Interviewer: The target is a DUF4333 domain-containing protein from Helicobacter bilis, possibly just one domain of it.

Target sequence: MKLYKIASLCVAGFFIVGCGSGMPTCKGDDTTRVLEKIFKQQFGDSVKVSFDGFATNETNEAKKQVTCQVMAKVTHTATGRSEEDTIHYTARHTDDGQIYVEITH

Starting minibinder: MKKRKIRIVIIKRKDGLYDLYIYVLDDGFWELAFQNVYYSMENAEYTGKIMARLIDPNAEVFWFYYYEDN

Predicted complex (target, then binder):
Amino acid sequence: MKLYKIASLCVAGFFIVGCGSGMPTCKGDDTTRVLEKIFKQQFGDSVKVSFDGFATNETNEAKKQVTCQVMAKVTHTATGRSEEDTIHYTARHTDDGQIYVEITH
Amino acid sequence: MKKRKIRIVIIKRKDGLYDLYIYVLDDGFWELAFQNVYYSMENAEYTGKIMARLIDPNAEVFWFYYYEDN
């Protein structure tokens, strides 16, 4: 992964957004909002991120967790250059209904 | 073609955080192009590499490291 090694350990992998119950989804609004916040924390306002091609790789009902992938495209606003690669992440609901998203690679 | 020059400066702070500064040489002057703060050297270095490529993938990149501890 040439672009997205930012994911696994360097962002606090926990933005909690209250609003949800049951199983999260890989492309749900709460999940993608957290992904966007993770990228904004990493790259600041210099980069815009977009997501395409969400896939659910695994559903774990015992953990209330989904394992996901998506193509993320980061675009540098000042030059217009972009880098894209597939990122892998997990999303789960905590017992109180908040969402926890962690990019794994 | 003339290569752009980029300076990446990483400062390890006393509080354990890492400052990242990226400067680009533009028309004879070094201008700040990016700044952020990270929890690890690895994250600061990775971000520096990605940002330098997005700014100019053909640039000559110079790395500088400073430590506030004595």
């Amino acid at each position: 992964m040439k672009l997205y090694k930012i994911a696994s350990l360097c962002v606090a992998g926990f933005f909690i957004v209250g609003c949800g119950s049951g199983m999260p989804t890989c492309k749900g609004d709460d999940t993608t909002r957290v992904l966007e916040k993770i990228f904004k924390q990493q790259f600041g306002d210099s980069v815009k991120v977009s997501f395409d091609g969400f896939a659910t790789n695994e559903t774990n009902e015992a953990k209330k967790q989904v394992t996901c992938q998506v193509m993320a495209k980061v675009t540098h606003t000042a030059t217009g250059r972009s880098e894209e690669d597939t990122i892998h992440y997990t999303a789960r609901h905590t017992d109180d209904g908040q969402i926890y998203v962690e990019i794994t690679h | 073609m003339k290569k752009r020059k980029i300076r990446i400066v990483i400062i390890k702070r006393k509080d354990g955080l890492y400052d990242l500064y990226i400067y680009v040489l533009d028309d004879g002057f070094w201008e700040l192009a990016f700044q952020n703060v990270y929890y690890s050297m690895e994250n600061a270095e990775y971000t520096g590499k990605i940002m330098a490529r997005l700014i100019d993938p053909n640039a000559e990149v110079f790395w500088f490291y400073y430590y506030e501890d004595n």

Designer: All structures and binding effects here are model predictions, with no experiment behind them.

Interviewer: What is your verdict on changing the binder's Ala33 to Gln and Tyr46 to Lys: a help, a hindrance, or neither?

Designer: A large predicted hindrance. Tyr46, on the binder's helix, lay against target Leu3 and Lys5 and hydrogen-bonded to Leu3's backbone, while Ala33, on the third strand, only grazed target Ser46. The mutant has no reliable docking position, so the starting design remains the current lead.

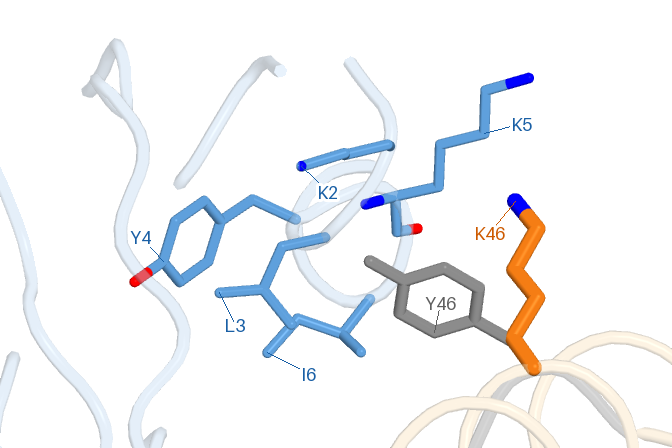
Tyr46 to Lys on the earlier pose near target Leu3 and Lys5, with old side chains gray, new ones orange and target residues blue. Here and below, any dashes link polar atoms that lie close in one sampled model; some don't hold up in repeat predictions, and the text doesn't count them.

Interviewer: Rate Tyr46 to Lys on its own.

Designer: Very harmful, the model predicts. Docking again becomes uncertain, so this mutation suffices to disrupt the starting design, perhaps because that pose relies on the ring's contacts.

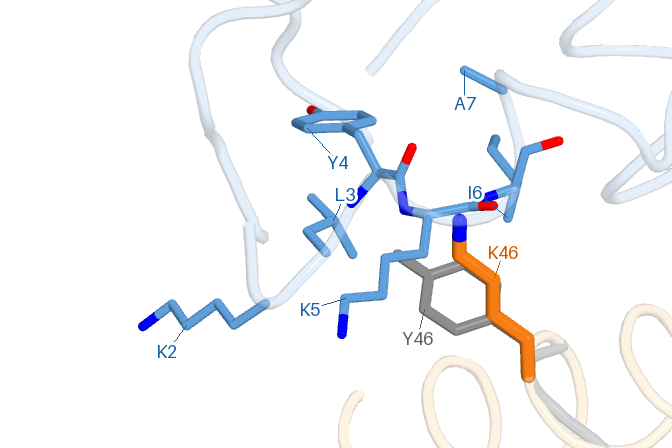
Tyr46 to Lys on the earlier pose, near target Leu3 and Lys5.

Interviewer: What consequence does Phe34 to Met have?

Designer: Predicted binding is about unchanged. This strand position loses target Ser46 but still rests against target Phe43, suggesting another greasy side chain can serve. The current lead stays.

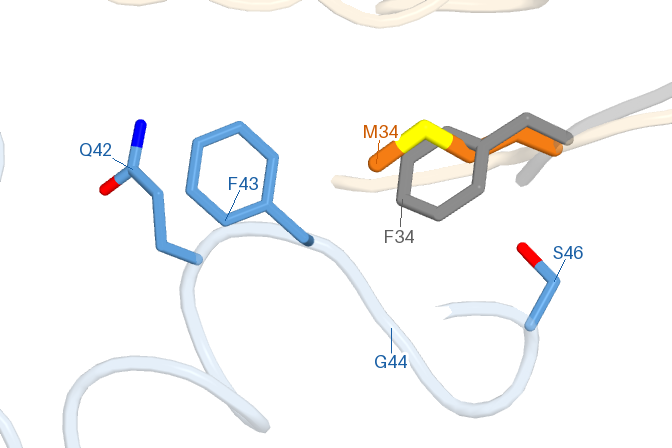
Phe34 to Met, beside target Phe43 and Ser46.

Interviewer: Do Phe29 to Lys and Thr47 to Val make a better or worse binder?

Designer: A better one, as modelled, and it becomes the current lead. Thr47, on the helix, hydrogen-bonded to target Gln42 and touched target Phe43; the similarly shaped but nonpolar valine packs against both. Binder Tyr46 also leaves target Leu3 and Lys5 to hydrogen-bond with target Asp85. Position 29 has no lasting target contact either way, but neither mutation can take sole credit.

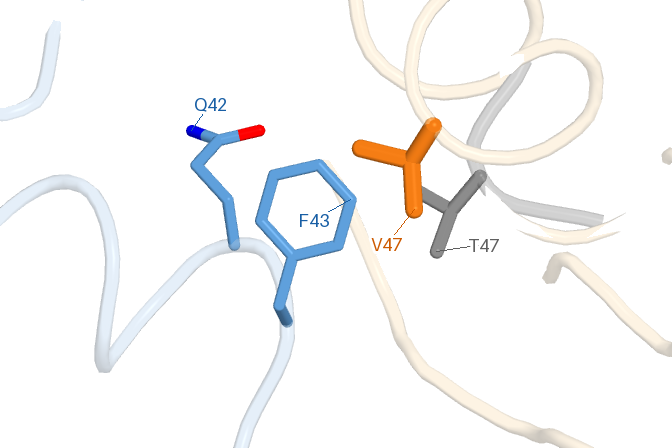
Thr47 to Val, beside target Gln42 and Phe43.

Interviewer: Which direction does binding move with Ala33 to Gln?

Designer: It stays roughly flat in the prediction. Neither residue steadily engages the target, and Ala33 is retained.

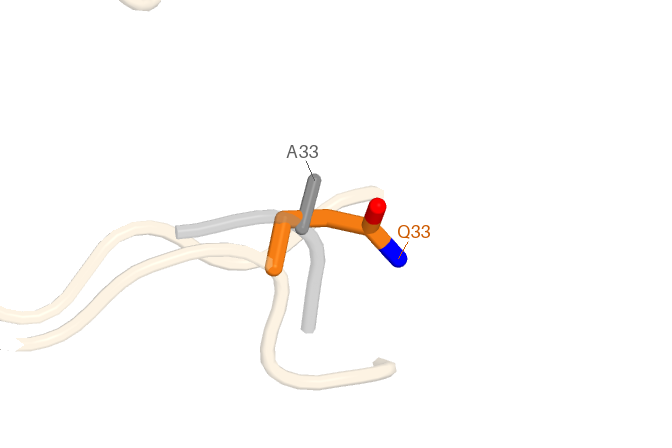
Ala33 to Gln, with no target residue close enough to draw.

Interviewer: Do Asn36 to Tyr and Val47 to Ala help or hinder?

Designer: They hinder greatly, with no dependable complex predicted. Asn36, on the third strand, hydrogen-bonded to the backbone of target Gln41 and Gln42, and Val47 covered target Gln42 and Phe43. Replacing the amide with a bulky ring or shrinking the valine could be responsible.

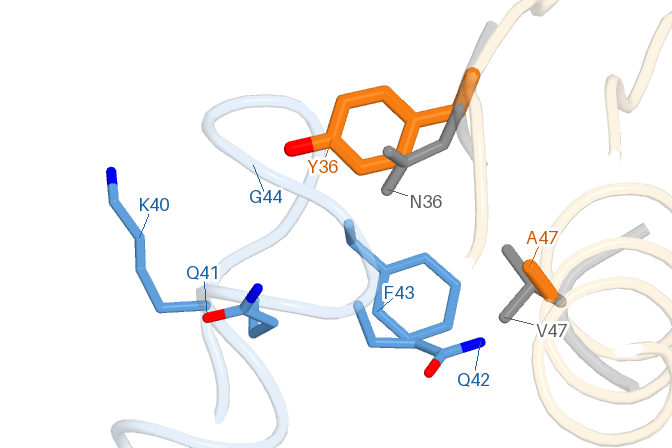
Asn36 to Tyr and Val47 to Ala, near target Gln41, Gln42 and Phe43.

Interviewer: How do you rate Asn36 to Gly?

Designer: Harmful, by prediction. Glycine has no side chain to reach the backbone of target Gln41 and Gln42, and the position loses steady contact. Its flexibility may also loosen the strand.

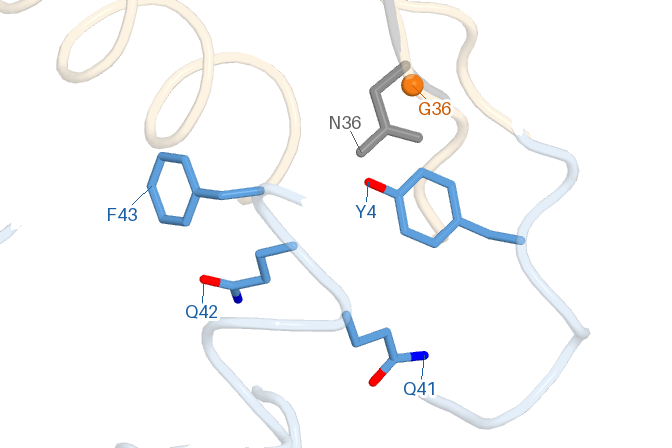
Asn36 to Gly, near target Gln41 and Gln42.

Interviewer: What follows from Asn36 to Leu with Asp56 to Gln?

Designer: Predicted binding weakens. Leucine gains packing against target Phe43 but cannot make asparagine's hydrogen bonds, while loop position 56 just brushes target Arg81 either way. Together with the glycine result, this suggests the amide matters, and Asn36 stays.

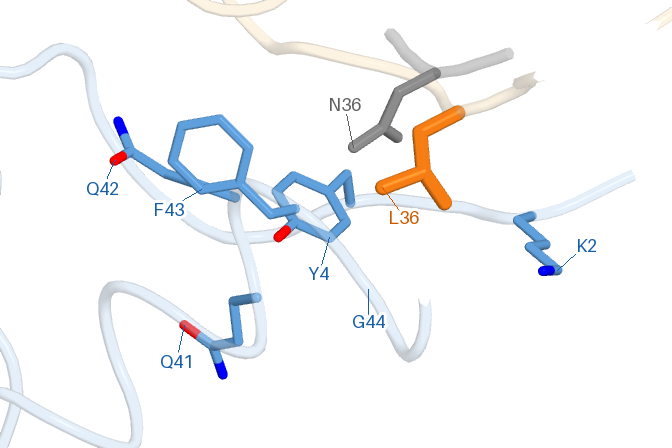
Asn36 to Leu, near target Gln41, Gln42 and Phe43.

Interviewer: Is the binder better or worse with Arg53 to Lys and Asp56 to Glu?

Designer: Neither; it is predicted to stay comparable. Both mutations conserve charge. Helix position 53 still leans on target Glu83, and position 56 still skims target Arg81. Neither is carried forward.

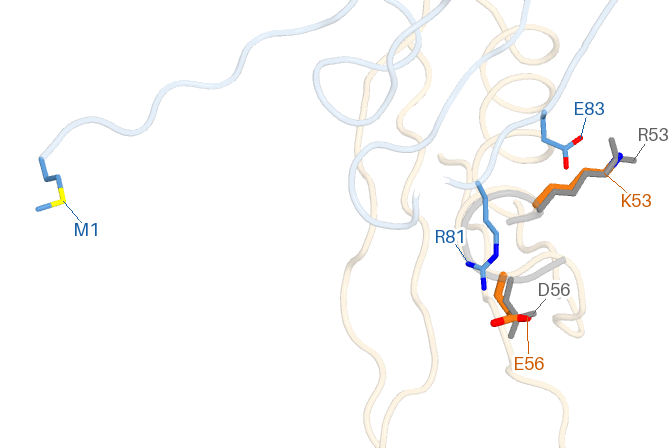
Arg53 to Lys and Asp56 to Glu, near target Arg81 and Glu83.

Interviewer: Which way does binding go with Ile50 to Tyr and Leu54 to Phe?

Designer: Sharply downward, in the model. On the helix, Ile50 met target Phe43, and Leu54 nestled against target His76, Arg81, Ser82 and Glu83. The rings keep those partners, with Tyr50 adding target Glu83 and Phe54 adding target Phe43 and Val74, but binder Arg53 loses Glu83. More contact need not mean a better fit; the rings may crowd the site.

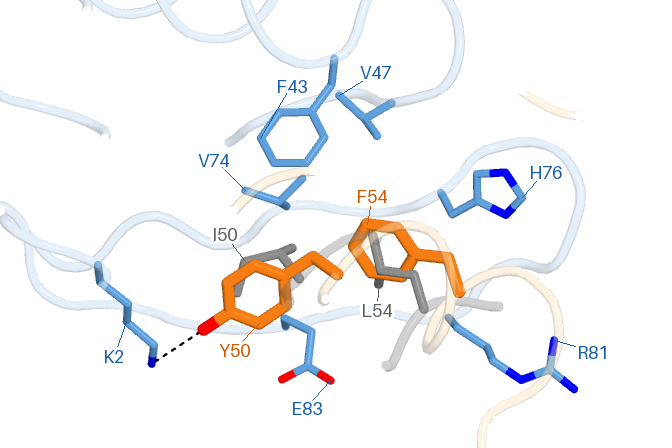
Ile50 to Tyr and Leu54 to Phe, among target Phe43, Val74, His76 and Glu83.

Interviewer: Your verdict on Asn43 to Leu with Ile55 to Ala?

Designer: A predicted hindrance. Asn43, on the helix, lightly touched target Ala7 and Gln42, and leucine packs against Gln42. Position 55 keeps its backbone hydrogen bond to target Arg81, while binder Phe34 loses target Ser46. These small changes don't clearly explain the decline.

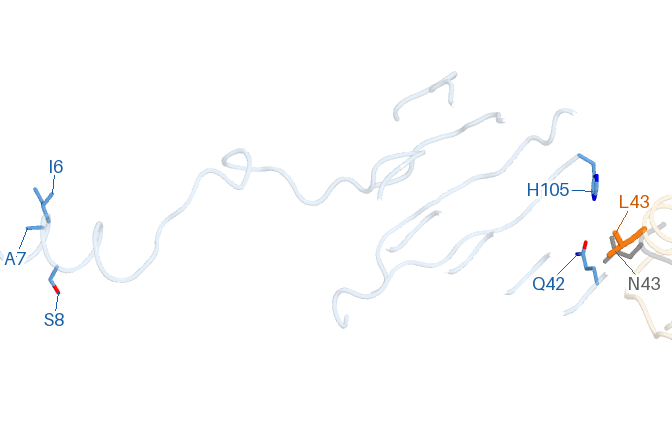
Asn43 to Leu, near target Ala7 and Gln42.

Interviewer: Rate Tyr46 to Lys in the current lead, which carries Lys29 and Val47.

Designer: Beneficial, the model predicts, and this mutant becomes the current lead. The pose shifts. Where tyrosine hydrogen-bonded to target Asp85, lysine lies along target Tyr4 and Ser8 and bonds to Ser8's backbone. Binder Lys49 now meets Tyr4, and binder Arg53 gains a hydrogen bond to Tyr4's backbone and a salt bridge with target Glu83. The same mutation undid the starting design, so its value evidently depends on position 29, position 47 or both.

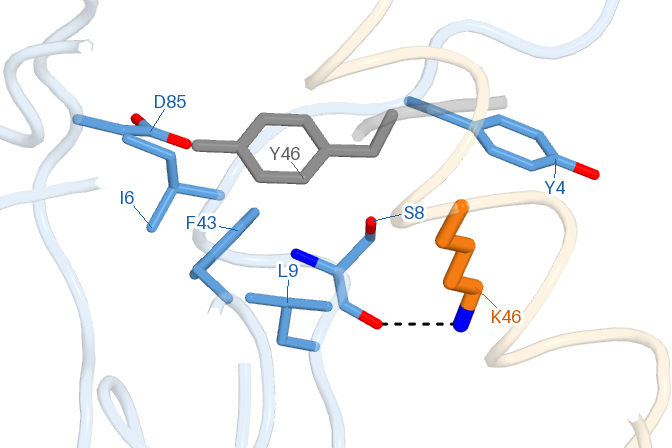
Tyr46 to Lys, near target Tyr4, Ser8 and Asp85.

Interviewer: What does Leu54 to Asn do to binding?

Designer: It is predicted to become far weaker, with no trustworthy pose. Asparagine is near leucine's size but polar, so it probably cannot replace the nonpolar packing against target His76 and the stretch from Arg81 to Glu83.

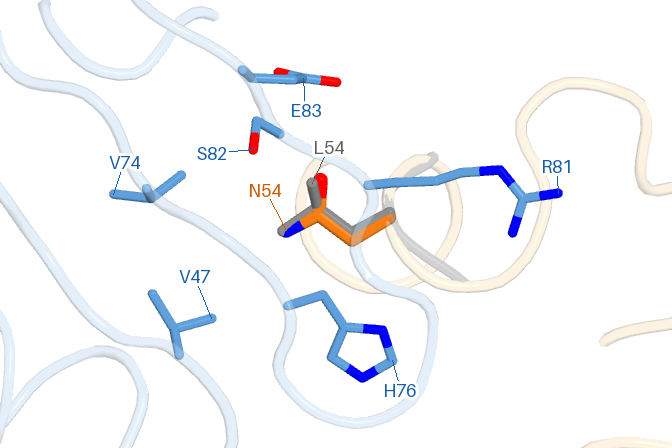
Leu54 to Asn on the earlier pose, near target His76, Arg81, Ser82 and Glu83.

Interviewer: Would you assess Asn43 to Asp together with Lys46 to Tyr?

Designer: A worse binder, as computed. The pose shifts, position 43 trades its hydrogen bond to target Gln42 for one to target His105, and Tyr46 returns to target Asp85. Binder Lys49 and Arg53 lose their hold on target Tyr4, and the Glu83 salt bridge goes. That largely reverses the gains seen with Lys46, though the aspartate may contribute.

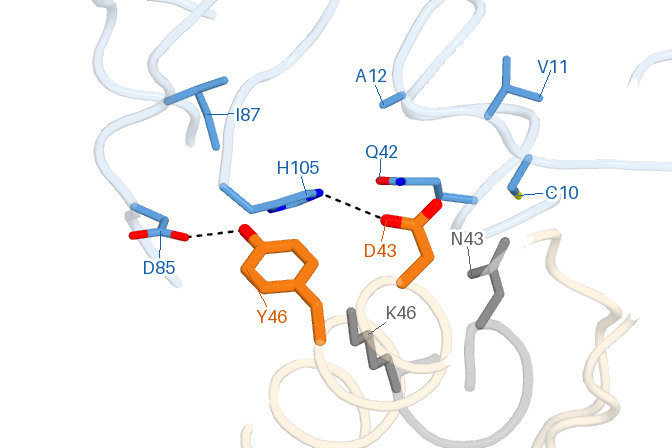
Asn43 to Asp and Lys46 to Tyr, near target Gln42, Asp85 and His105.

Interviewer: Where does Phe34 to Glu take binding?

Designer: Downward, in the prediction. Glutamate hydrogen-bonds to target Ser46 but gives up the packing on target Phe43, and binder Leu54 slips off target Arg81. Since methionine was tolerated earlier, nonpolar cover for Phe43 seems to be what counts.

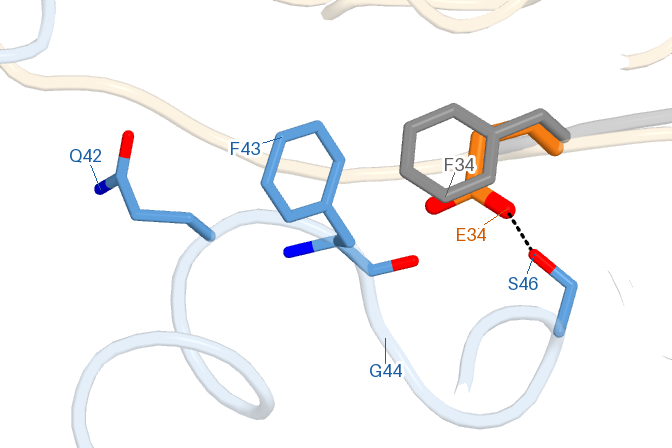
Phe34 to Glu, beside target Phe43 and Ser46.

Interviewer: Is Leu54 to Phe alone a help or a hindrance?

Designer: A major predicted hindrance, leaving no convincing bound arrangement. Phenylalanine is hydrophobic but bulkier and more rigid than leucine. With asparagine also faring badly, the spot by target His76 appears selective for both shape and chemistry.

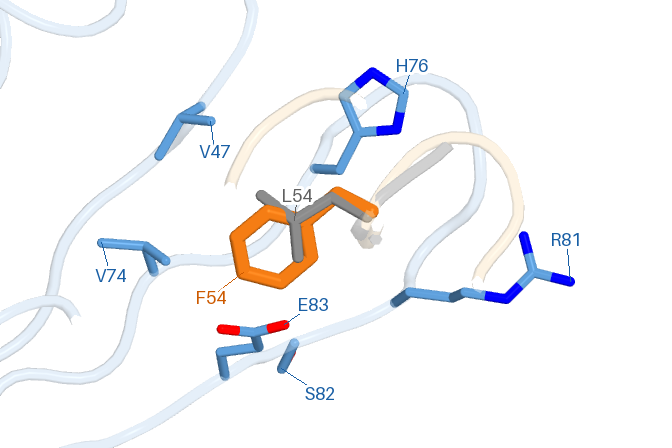
Leu54 to Phe on the earlier pose, near target Val74, His76 and Arg81.

Interviewer: How would you rate Lys49 to Arg with Asp56 to Glu?

Designer: Neutral, the model suggests. On the helix, Arg49 keeps target Tyr4 and adds target Met1, while the longer Glu56 forms a salt bridge with target Arg81. Exposed contacts like these may add little, since water competes for them. The current lead stands.

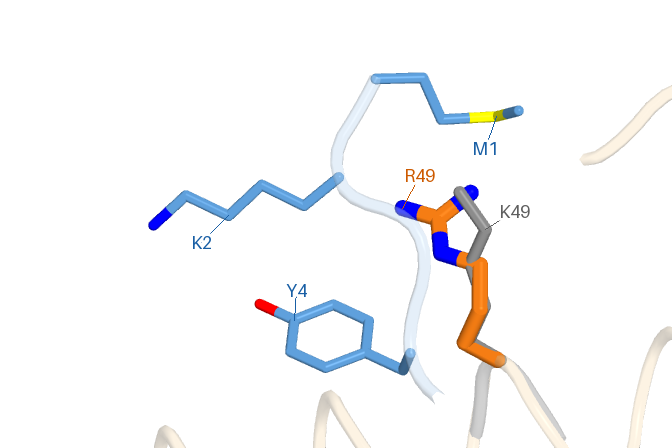
Lys49 to Arg, near target Met1 and Tyr4.

Interviewer: What is the consequence of Met51 to Phe and Arg53 to Ile?

Designer: Predicted binding becomes much weaker, and the binder finds no reliable placement. Flexible Met51, on the helix, packed against target Phe43, where a ring may fit poorly. Isoleucine cannot reproduce Arg53's bonds to target Glu83 and the Tyr4 backbone. Either could explain it.

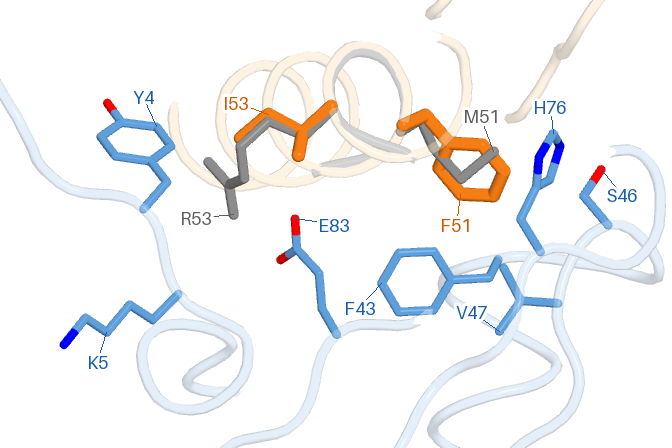
Met51 to Phe and Arg53 to Ile on the earlier pose, near target Tyr4, Phe43 and Glu83.

Interviewer: Does Tyr38 to His give a better or worse binder?

Designer: A far worse one, as modelled. Tyr38, on the third strand, lay against target Gln42 and hydrogen-bonded to its backbone. Histidine keeps the packing but loses the bond, presumably because it is too short. Binder Arg53 also packs less against target Glu83.

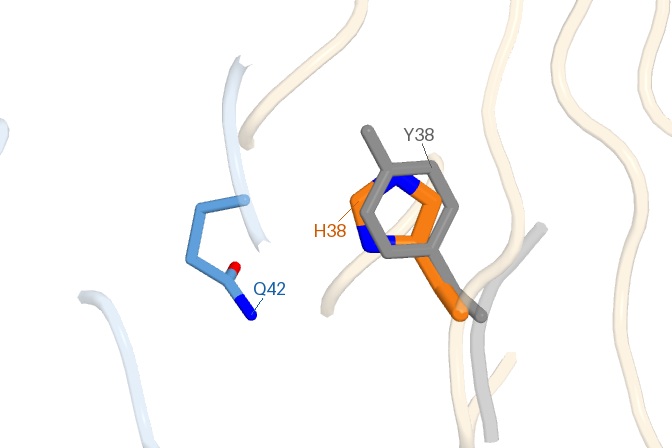
Tyr38 to His, beside target Gln42.

Interviewer: Which design comes out best overall?

Designer: The one carrying Phe29 to Lys, Thr47 to Val and Tyr46 to Lys. It is predicted to bind far better than the starting design, with a confidently modelled interface.

Final sequence: MKKRKIRIVIIKRKDGLYDLYIYVLDDGKWELAFQNVYYSMENAEKVGKIMARLIDPNAEVFWFYYYEDN

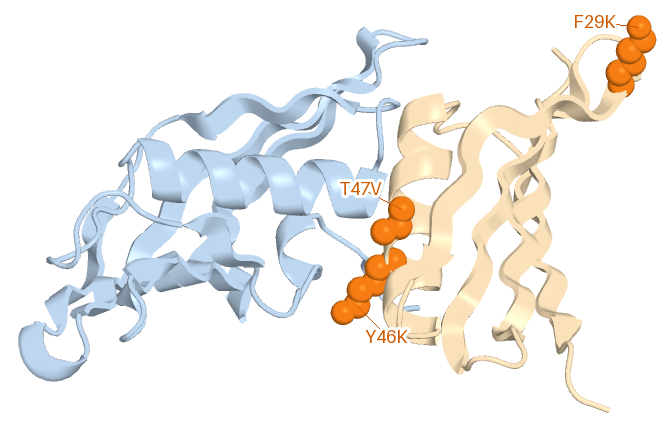
The final complex, with the target pale blue, the binder pale orange and side chains that differ from the start as orange spheres.

Interviewer: What does this target want from a binder?

Designer: The predictions favor nonpolar cover for target Phe43, supplied by binder Phe34, Val47, Ile50 and Met51, with methionine tolerated at 34. Beside it, they favor binder Asn36 and Tyr38, whose polar groups reach the target backbone around Gln41 and Gln42, with Asn43 also bonding to Gln42. The patch around target His76 and Arg81 prefers leucine at binder position 54.

With Lys29 and Val47 in place, they favor lysine at 46, against target Tyr4 and Ser8, supported by long, positive side chains at 49, on Tyr4, and 53, pairing with target Glu83.

They disfavor glutamate at 34, losing the hydrogen bonds at 36 or 38, and either asparagine or phenylalanine at 54. Rings at 50 and 51 are suspect, though seen only alongside other mutations, and the changes at 33 and 56 bring no predicted gain.